Scientist: How does a nanobody grip a surface where greasy side chains lie among acidic and basic ones? The target is a response regulatory domain-containing protein from Bacteroidota.

The target sequence: MVLIDDDSLTNIINKRIIQMVNTTIEVVVFTDIEAAEIFLKTADQSGDYLILLDVNFPFSSGWEFLENYQQFHIQSKVIVLSSSIDTYDRDKARKYSMVVDYITKPLSLEMVKEMLYA

The starting nanobody: QVQLQESGGGLVQPGGSLRLSCAASGLTYRPIVSSWYRQAPGKERELVATTKGFSGSIQYADSVKGRFTISRDNAKNTVSLQMNSLKPEDTAVYYCNLGTLRNFRYYEYWGQGTQVTVSS

The predicted pose of the binder on its target:
Amino acid sequence: MVLIDDDSLTNIINKRIIQMVNTTIEVVVFTDIEAAEIFLKTADQSGDYLILLDVNFPFSSGWEFLENYQQFHIQSKVIVLSSSIDTYDRDKARKYSMVVDYITKPLSLEMVKEMLYA
Amino acid sequence: QVQLQESGGGLVQPGGSLRLSCAASGLTYRPIVSSWYRQAPGKERELVATTKGFSGSIQYADSVKGRFTISRDNAKNTVSLQMNSLKPEDTAVYYCNLGTLRNFRYYEYWGQGTQVTVSS
């Protein structure tokens, strides 16, 4: 899994929740959109990741990541995380074909269990 | 093995209704994405309706808004498309598409398609 959120405490918490559900899953964390883009350009060959993207960044938006997605040959699917209950952001997320879900923060253990079935 | 089987296609008059169903066998988890696509003769396959996420966010193609309704029966693991006020331009092969998460990976499955013909 790839976590993209500018809040490093949120990333630590979310990584721990994910690893509680599946202790063997590799979780890669980014606080910077550009760093995440560089990683995914080389590491994502066949859609091997699930990306948790926070769209609220101080100086850029996670929407920029989604707009640039085509240029990166990224095939992995995205779940948008947002603190906003605003229907505008949910409606905006729907327009991106790589986005498969929109979840309001905080990430819960039950949400993560639904992403994992054996 | 996962297998998708569409049903409910056929011939109908303009203004009529059909209900398509897609039954998934061998699938052990609930899909995160359930969609209907269609392909008319000489055209590219297009998205008709989709439901995304465990919350079930729904999107329709503009050409079918207000006429078609996608729904999901989680107990039977089926997805359906209610098609009302059918028009000749709705004539196509309709395909079921399911996306699933397994170990935080996305897997996609397609049905074989069912023919819908709208003609007087």

Colleague: It has to cover the nonpolar parts while accommodating the charges, along a site made of helices, strands and loops. The structures and binding effects here all come from computation, with nothing measured. Numbering runs sequentially along each chain, with no antibody scheme. Each candidate mutates the incumbent, the best nanobody so far.

Scientist: Start with Arg105→Leu in CDR3. The arginine forms a salt bridge with the target's Asp48.

Colleague: Predicted affinity is lower, and no reliable pose emerges. Leucine cannot pair with a carboxylate, so the missing bridge is the likely cost.

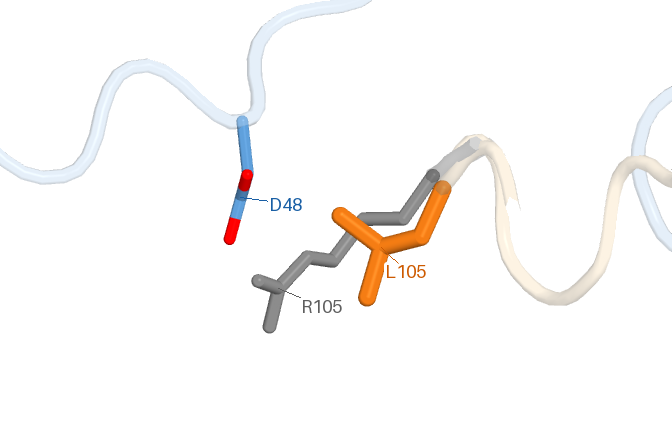
Arg105→Leu near Asp48, with the old side chain gray, the new one orange and target residues blue. Dashes in these pictures mark polar contacts in a single prediction; the text goes by what most predictions agree on, which may be fewer bonds.

Scientist: What about Leu101→Arg? This CDR3 leucine rests against the target's Leu50 and Met115.

Colleague: That candidate is a much poorer predicted binder, with its placement uncertain. Those greasy neighbours probably offer nothing to repay burying a charge.

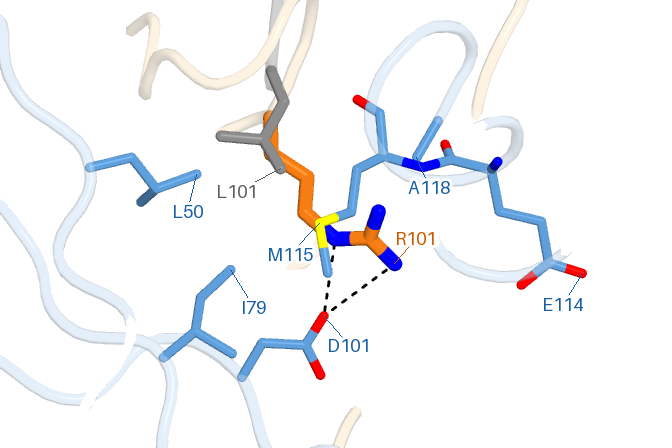
Leu101→Arg, with target residues including Leu50 and Met115.

Scientist: And Tyr106→Phe, where CDR3 lies against the target's Lys77 and Val100?

Colleague: Predicted affinity is about the same, so tyrosine stays. Phenylalanine keeps both contacts, suggesting that the hydroxyl adds little.

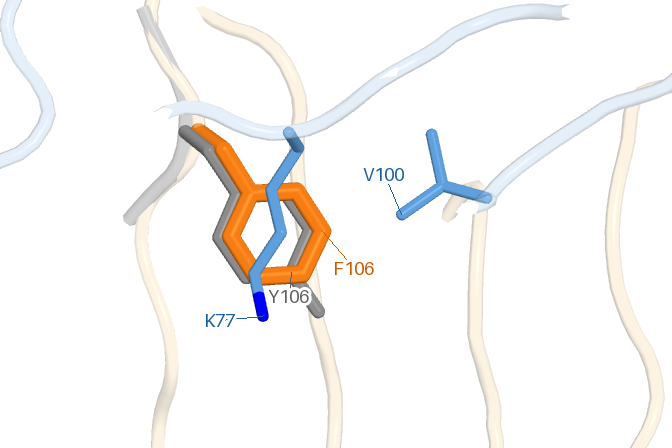
Tyr106→Phe beside the target's Lys77 and Val100.

Scientist: Take Leu101→Pro with Phe104→Tyr. The leucine touches the target's Leu50 and Met115, while the CDR3 phenylalanine nestles among its Met1, Ile18, Asn22, Ile25, Val112, Met115 and Leu116.

Colleague: The pair gives a far poorer predicted binder, without a dependable pose. Proline could distort the loop, or the hydroxyl could sit badly in a mostly nonpolar pocket. We cannot separate the two.

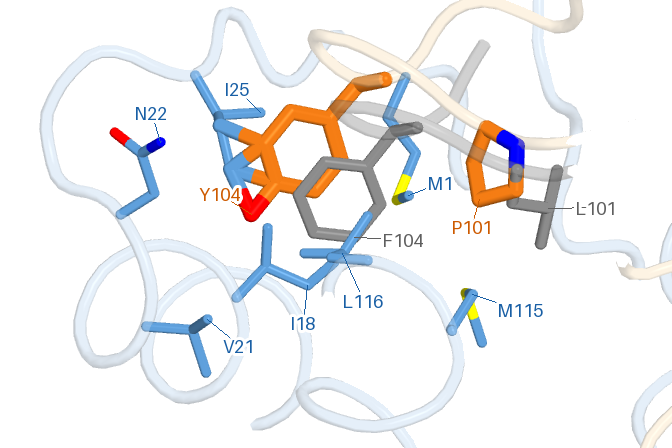
Leu101→Pro and Phe104→Tyr, with target residues including Ile18, Ile25, Met115 and Leu116.

Scientist: In CDR1, Ile32 only grazes the target's Ile79, Val100 and Asp101. What does Ile32→Gly do?

Colleague: It lowers predicted affinity and leaves the pose unsettled. Such light contacts hardly explain that; perhaps isoleucine supports the loop's shape.

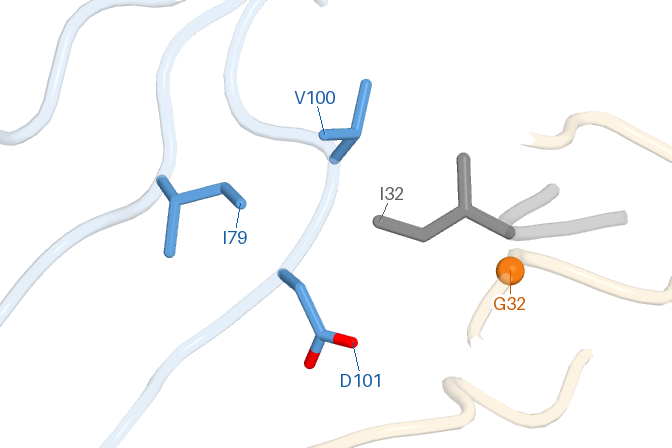
Ile32→Gly near the target's Ile79, Val100 and Asp101.

Scientist: How does Tyr106→Pro fare, replacing the ring against the target's Lys77 and Val100?

Colleague: Predicted affinity is much lower, with no trustworthy arrangement of the complex. Proline lacks the broad aromatic face and restricts the backbone, and either could matter.

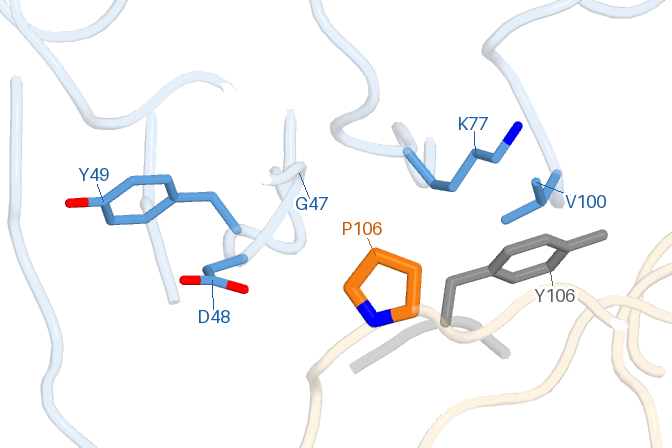
Tyr106→Pro, with target residues including Asp48, Lys77 and Val100.

Scientist: Consider Phe104→Trp alone, in the pocket lined by the target's Ile18, Ile25, Leu116 and their neighbours.

Colleague: It is a poorer predicted binder and cannot be placed with confidence. Tryptophan is also aromatic, but may be too bulky for this space.

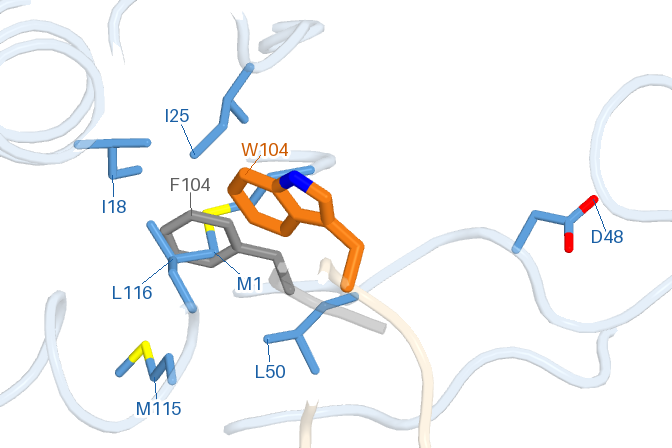
Phe104→Trp, with target residues including Met1, Ile18, Ile25 and Leu116.

Scientist: In CDR2, Phe54 leans on the target's Glu114 and makes a backbone hydrogen bond to its Asp101. What happens with Phe54→His?

Colleague: Predicted affinity is higher, and this becomes the incumbent. Histidine keeps those contacts and adds hydrogen bonds to both acids. A ring that can donate hydrogen bonds plausibly suits carboxylates better than a hydrocarbon does.

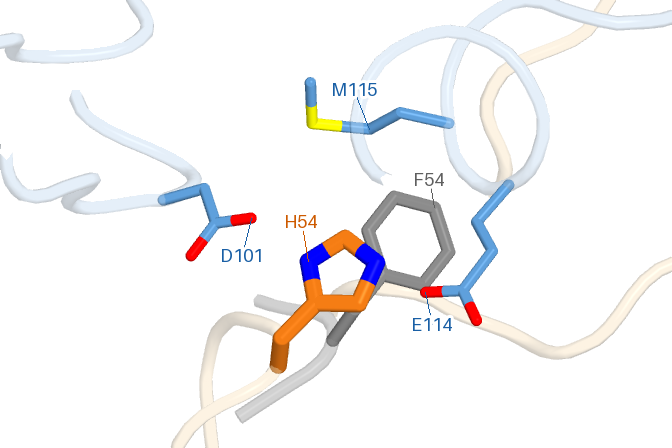
Phe54→His beside the target's Asp101, Glu114 and Met115.

Scientist: And Val33→Asp? This CDR1 valine sits against the target's Val100.

Colleague: The result is a far poorer predicted binder with no convincing pose. Aspartate would probably have to shed water against a side chain that cannot hydrogen-bond to it.

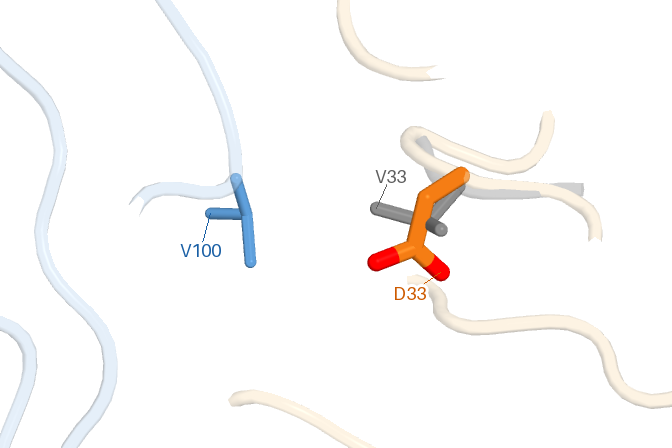
Val33→Asp beside the target's Val100.

Scientist: Take Ser55→Asp and Ser57→Asp together in CDR2. Ser55 has no lasting contact, and Ser57 touches the target's Arg94.

Colleague: This is a better predicted binder and takes over as incumbent. Asp55 forms a salt bridge with the target's Arg90, and Asp57 with its Arg94, while the binder's His54 gains packing on target Asp101 and Ile103. Charge pairing seems to outweigh Asp55's closeness to the like-charged Asp101, the binder's Ile32 slipping off that residue, and two lost hydrogen bonds from its Lys52 to the target backbone. Neither mutation can be credited alone.

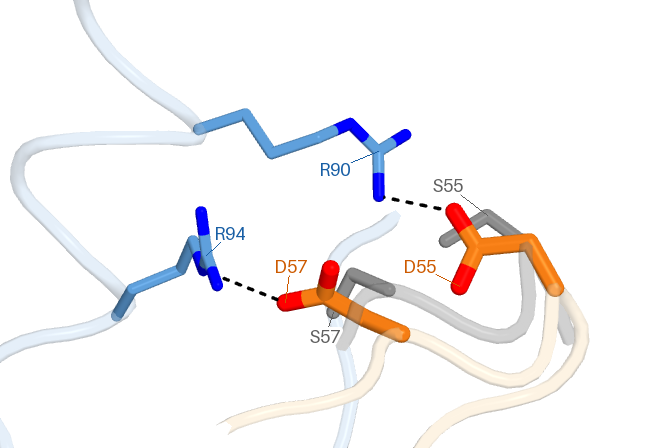
Ser55→Asp and Ser57→Asp with the target's Arg90 and Arg94.

Scientist: The binder's Gly53 hydrogen-bonds to the target's Val100, backbone to backbone. What of Gly53→Leu?

Colleague: Predicted affinity is far lower. Leucine makes no persistent contact, and the hydrogen bond is gone. So close an approach probably needs glycine's small size or flexibility.

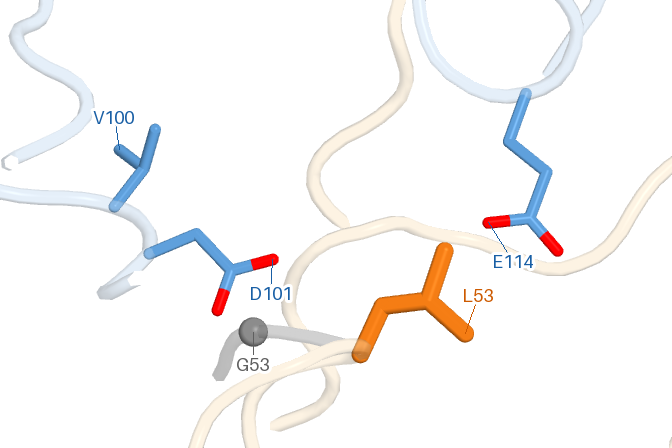
Gly53→Leu near the target's Val100, Asp101 and Glu114.

Scientist: What about Tyr106→Met, again facing the target's Lys77 and Val100?

Colleague: It makes a much poorer predicted binder. Methionine still touches both, though the binder's Phe104 loses contact with target Asn22. That hardly accounts for so large a drop, but since phenylalanine is tolerated and proline is not, a flat aromatic ring appears important.

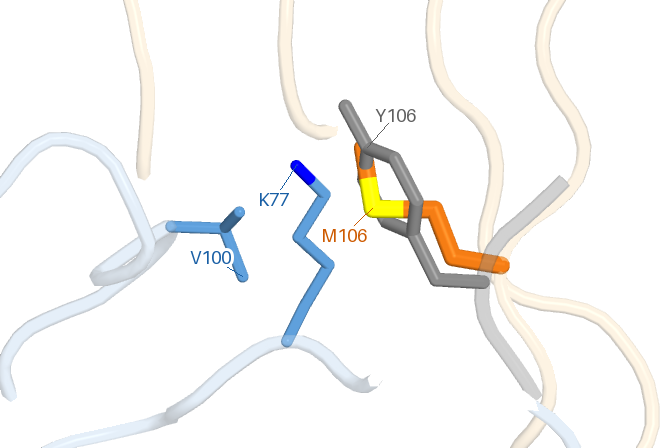
Tyr106→Met beside the target's Lys77 and Val100.

Scientist: Now Arg30→Ala with Gly53→Glu. The CDR1 arginine touches the target's Ala118, and the glycine has its backbone bond to target Val100.

Colleague: Predicted affinity is much lower, and the pose is unresolved. Losing glycine is a reasonable suspect given the leucine result, but the arginine's share is unknown.

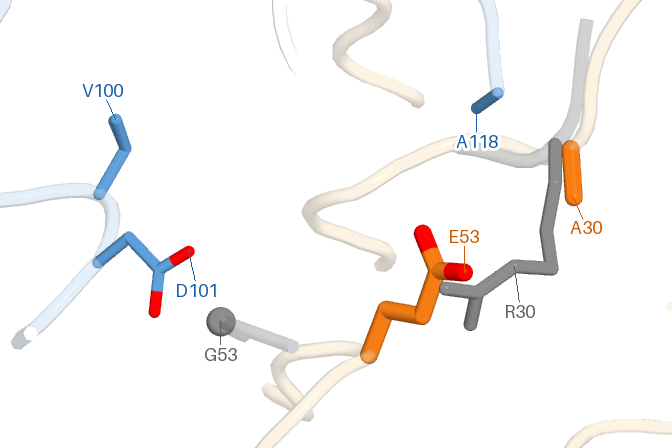
Arg30→Ala and Gly53→Glu laid onto the earlier design's pose, with the target's Val100, Asp101 and Ala118.

Scientist: How about Leu101→Gln, where the leucine meets the target's Leu50 and Met115?

Colleague: That is a poorer predicted binder. Glutamine keeps Met115 but loses Leu50, and the binder's Tyr29 and Phe104 lose target Tyr117 and Asn22, respectively. The spot seems to prefer a nonpolar side chain, with a neutral amide costing less than arginine's charge.

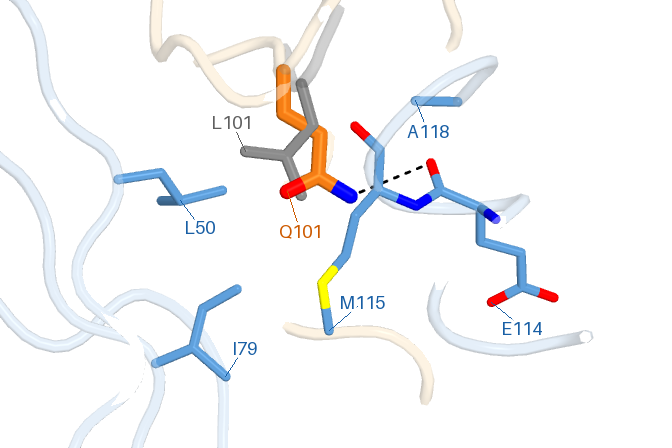
Leu101→Gln, with target residues including Leu50, Ile79 and Met115.

Scientist: Consider His54→Phe with Asp57→Asn. In the incumbent, the histidine hydrogen-bonds to target Asp101 and packs against it and Ile103, while the aspartate pairs with target Arg94.

Colleague: Together they give far lower predicted affinity. Phenylalanine only rests on the target's Glu114, and asparagine trades the salt bridge for a hydrogen bond to Arg94. The binder's Lys52 regains a bond to the backbone of target Tyr96, apparently too little compensation. Both mutations may contribute.

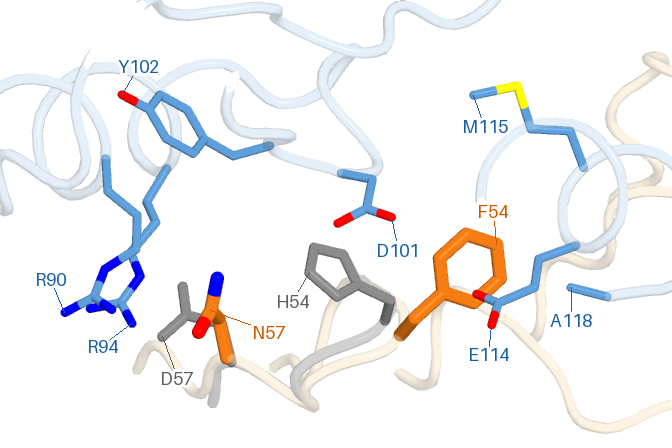
His54→Phe and Asp57→Asn, with target residues including Arg94, Asp101 and Glu114.

Scientist: And Arg102→Ser in CDR3? The arginine just brushes the target's Met115 and Leu116.

Colleague: Predicted affinity is essentially unchanged, and the incumbent stands. Serine brushes the same residues, so this side chain probably contributes little.

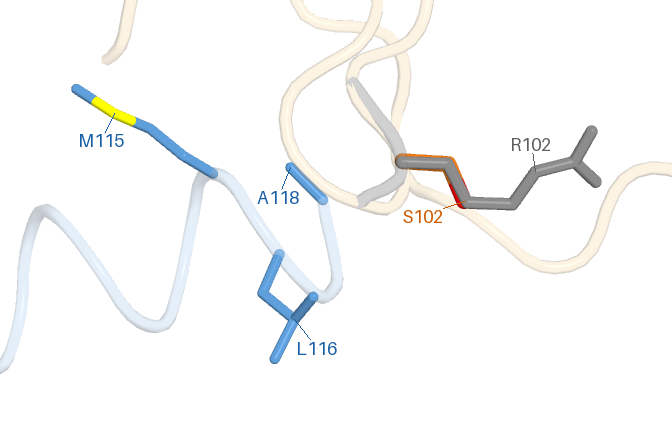
Arg102→Ser near the target's Met115, Leu116 and Ala118.

Scientist: What does Tyr29→Gly do in CDR1, where the ring lies against the target's Tyr117?

Colleague: It yields a better predicted binder, which becomes the incumbent. Glycine scarcely touches target Ala118, but its surroundings shift. The binder's Arg30 and His54 now reach target Met115 as its Leu101 lets go, and its Asn103 moves a backbone hydrogen bond from target Leu116 to Tyr117. Removing the ring may let the loops settle more snugly against this end of the target.

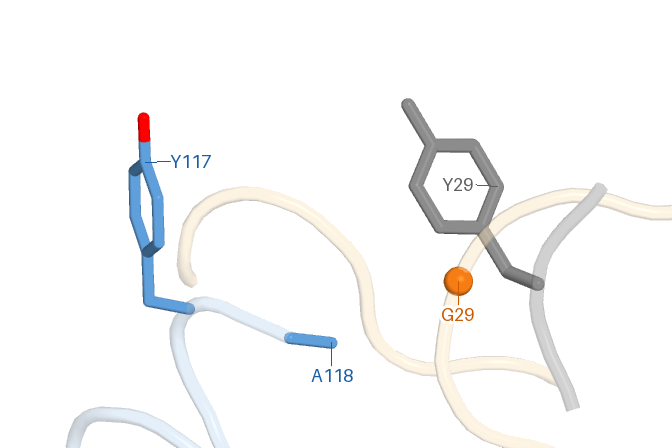
Tyr29→Gly near the target's Tyr117 and Ala118.

Scientist: Which design is best overall?

Colleague: The one carrying Tyr29→Gly, Phe54→His, Ser55→Asp and Ser57→Asp. It is a far better predicted binder than the start, with a confidently modelled interface.

Its sequence: QVQLQESGGGLVQPGGSLRLSCAASGLTGRPIVSSWYRQAPGKERELVATTKGHDGDIQYADSVKGRFTISRDNAKNTVSLQMNSLKPEDTAVYYCNLGTLRNFRYYEYWGQGTQVTVSS

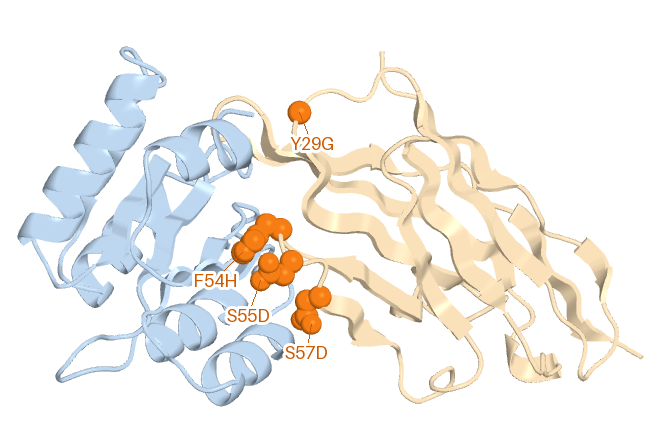
The whole final complex, with the target pale blue, the binder pale orange and side chains that differ from the start as orange spheres.

Scientist: So what does this target want from a binder?

Colleague: In CDR3, the predictions favor Phe104 in the target's pocket around Ile18, Ile25 and Leu116, nonpolar Leu101 against its Leu50, Arg105 paired with its Asp48, and an aromatic ring at 106 over its Lys77 and Val100. In CDR2, they favor Gly53 against the target backbone, His54 hydrogen-bonding to target Asp101, and aspartates at 55 and 57, taken together, facing its Arg90 and Arg94. In CDR1, they favor keeping Ile32 and Val33, with glycine over tyrosine at 29.

They argue against charged or polar side chains at binder positions 33 and 101, extra bulk at 53 and 104, and losing the charge at 105 or the aromatic ring at 106.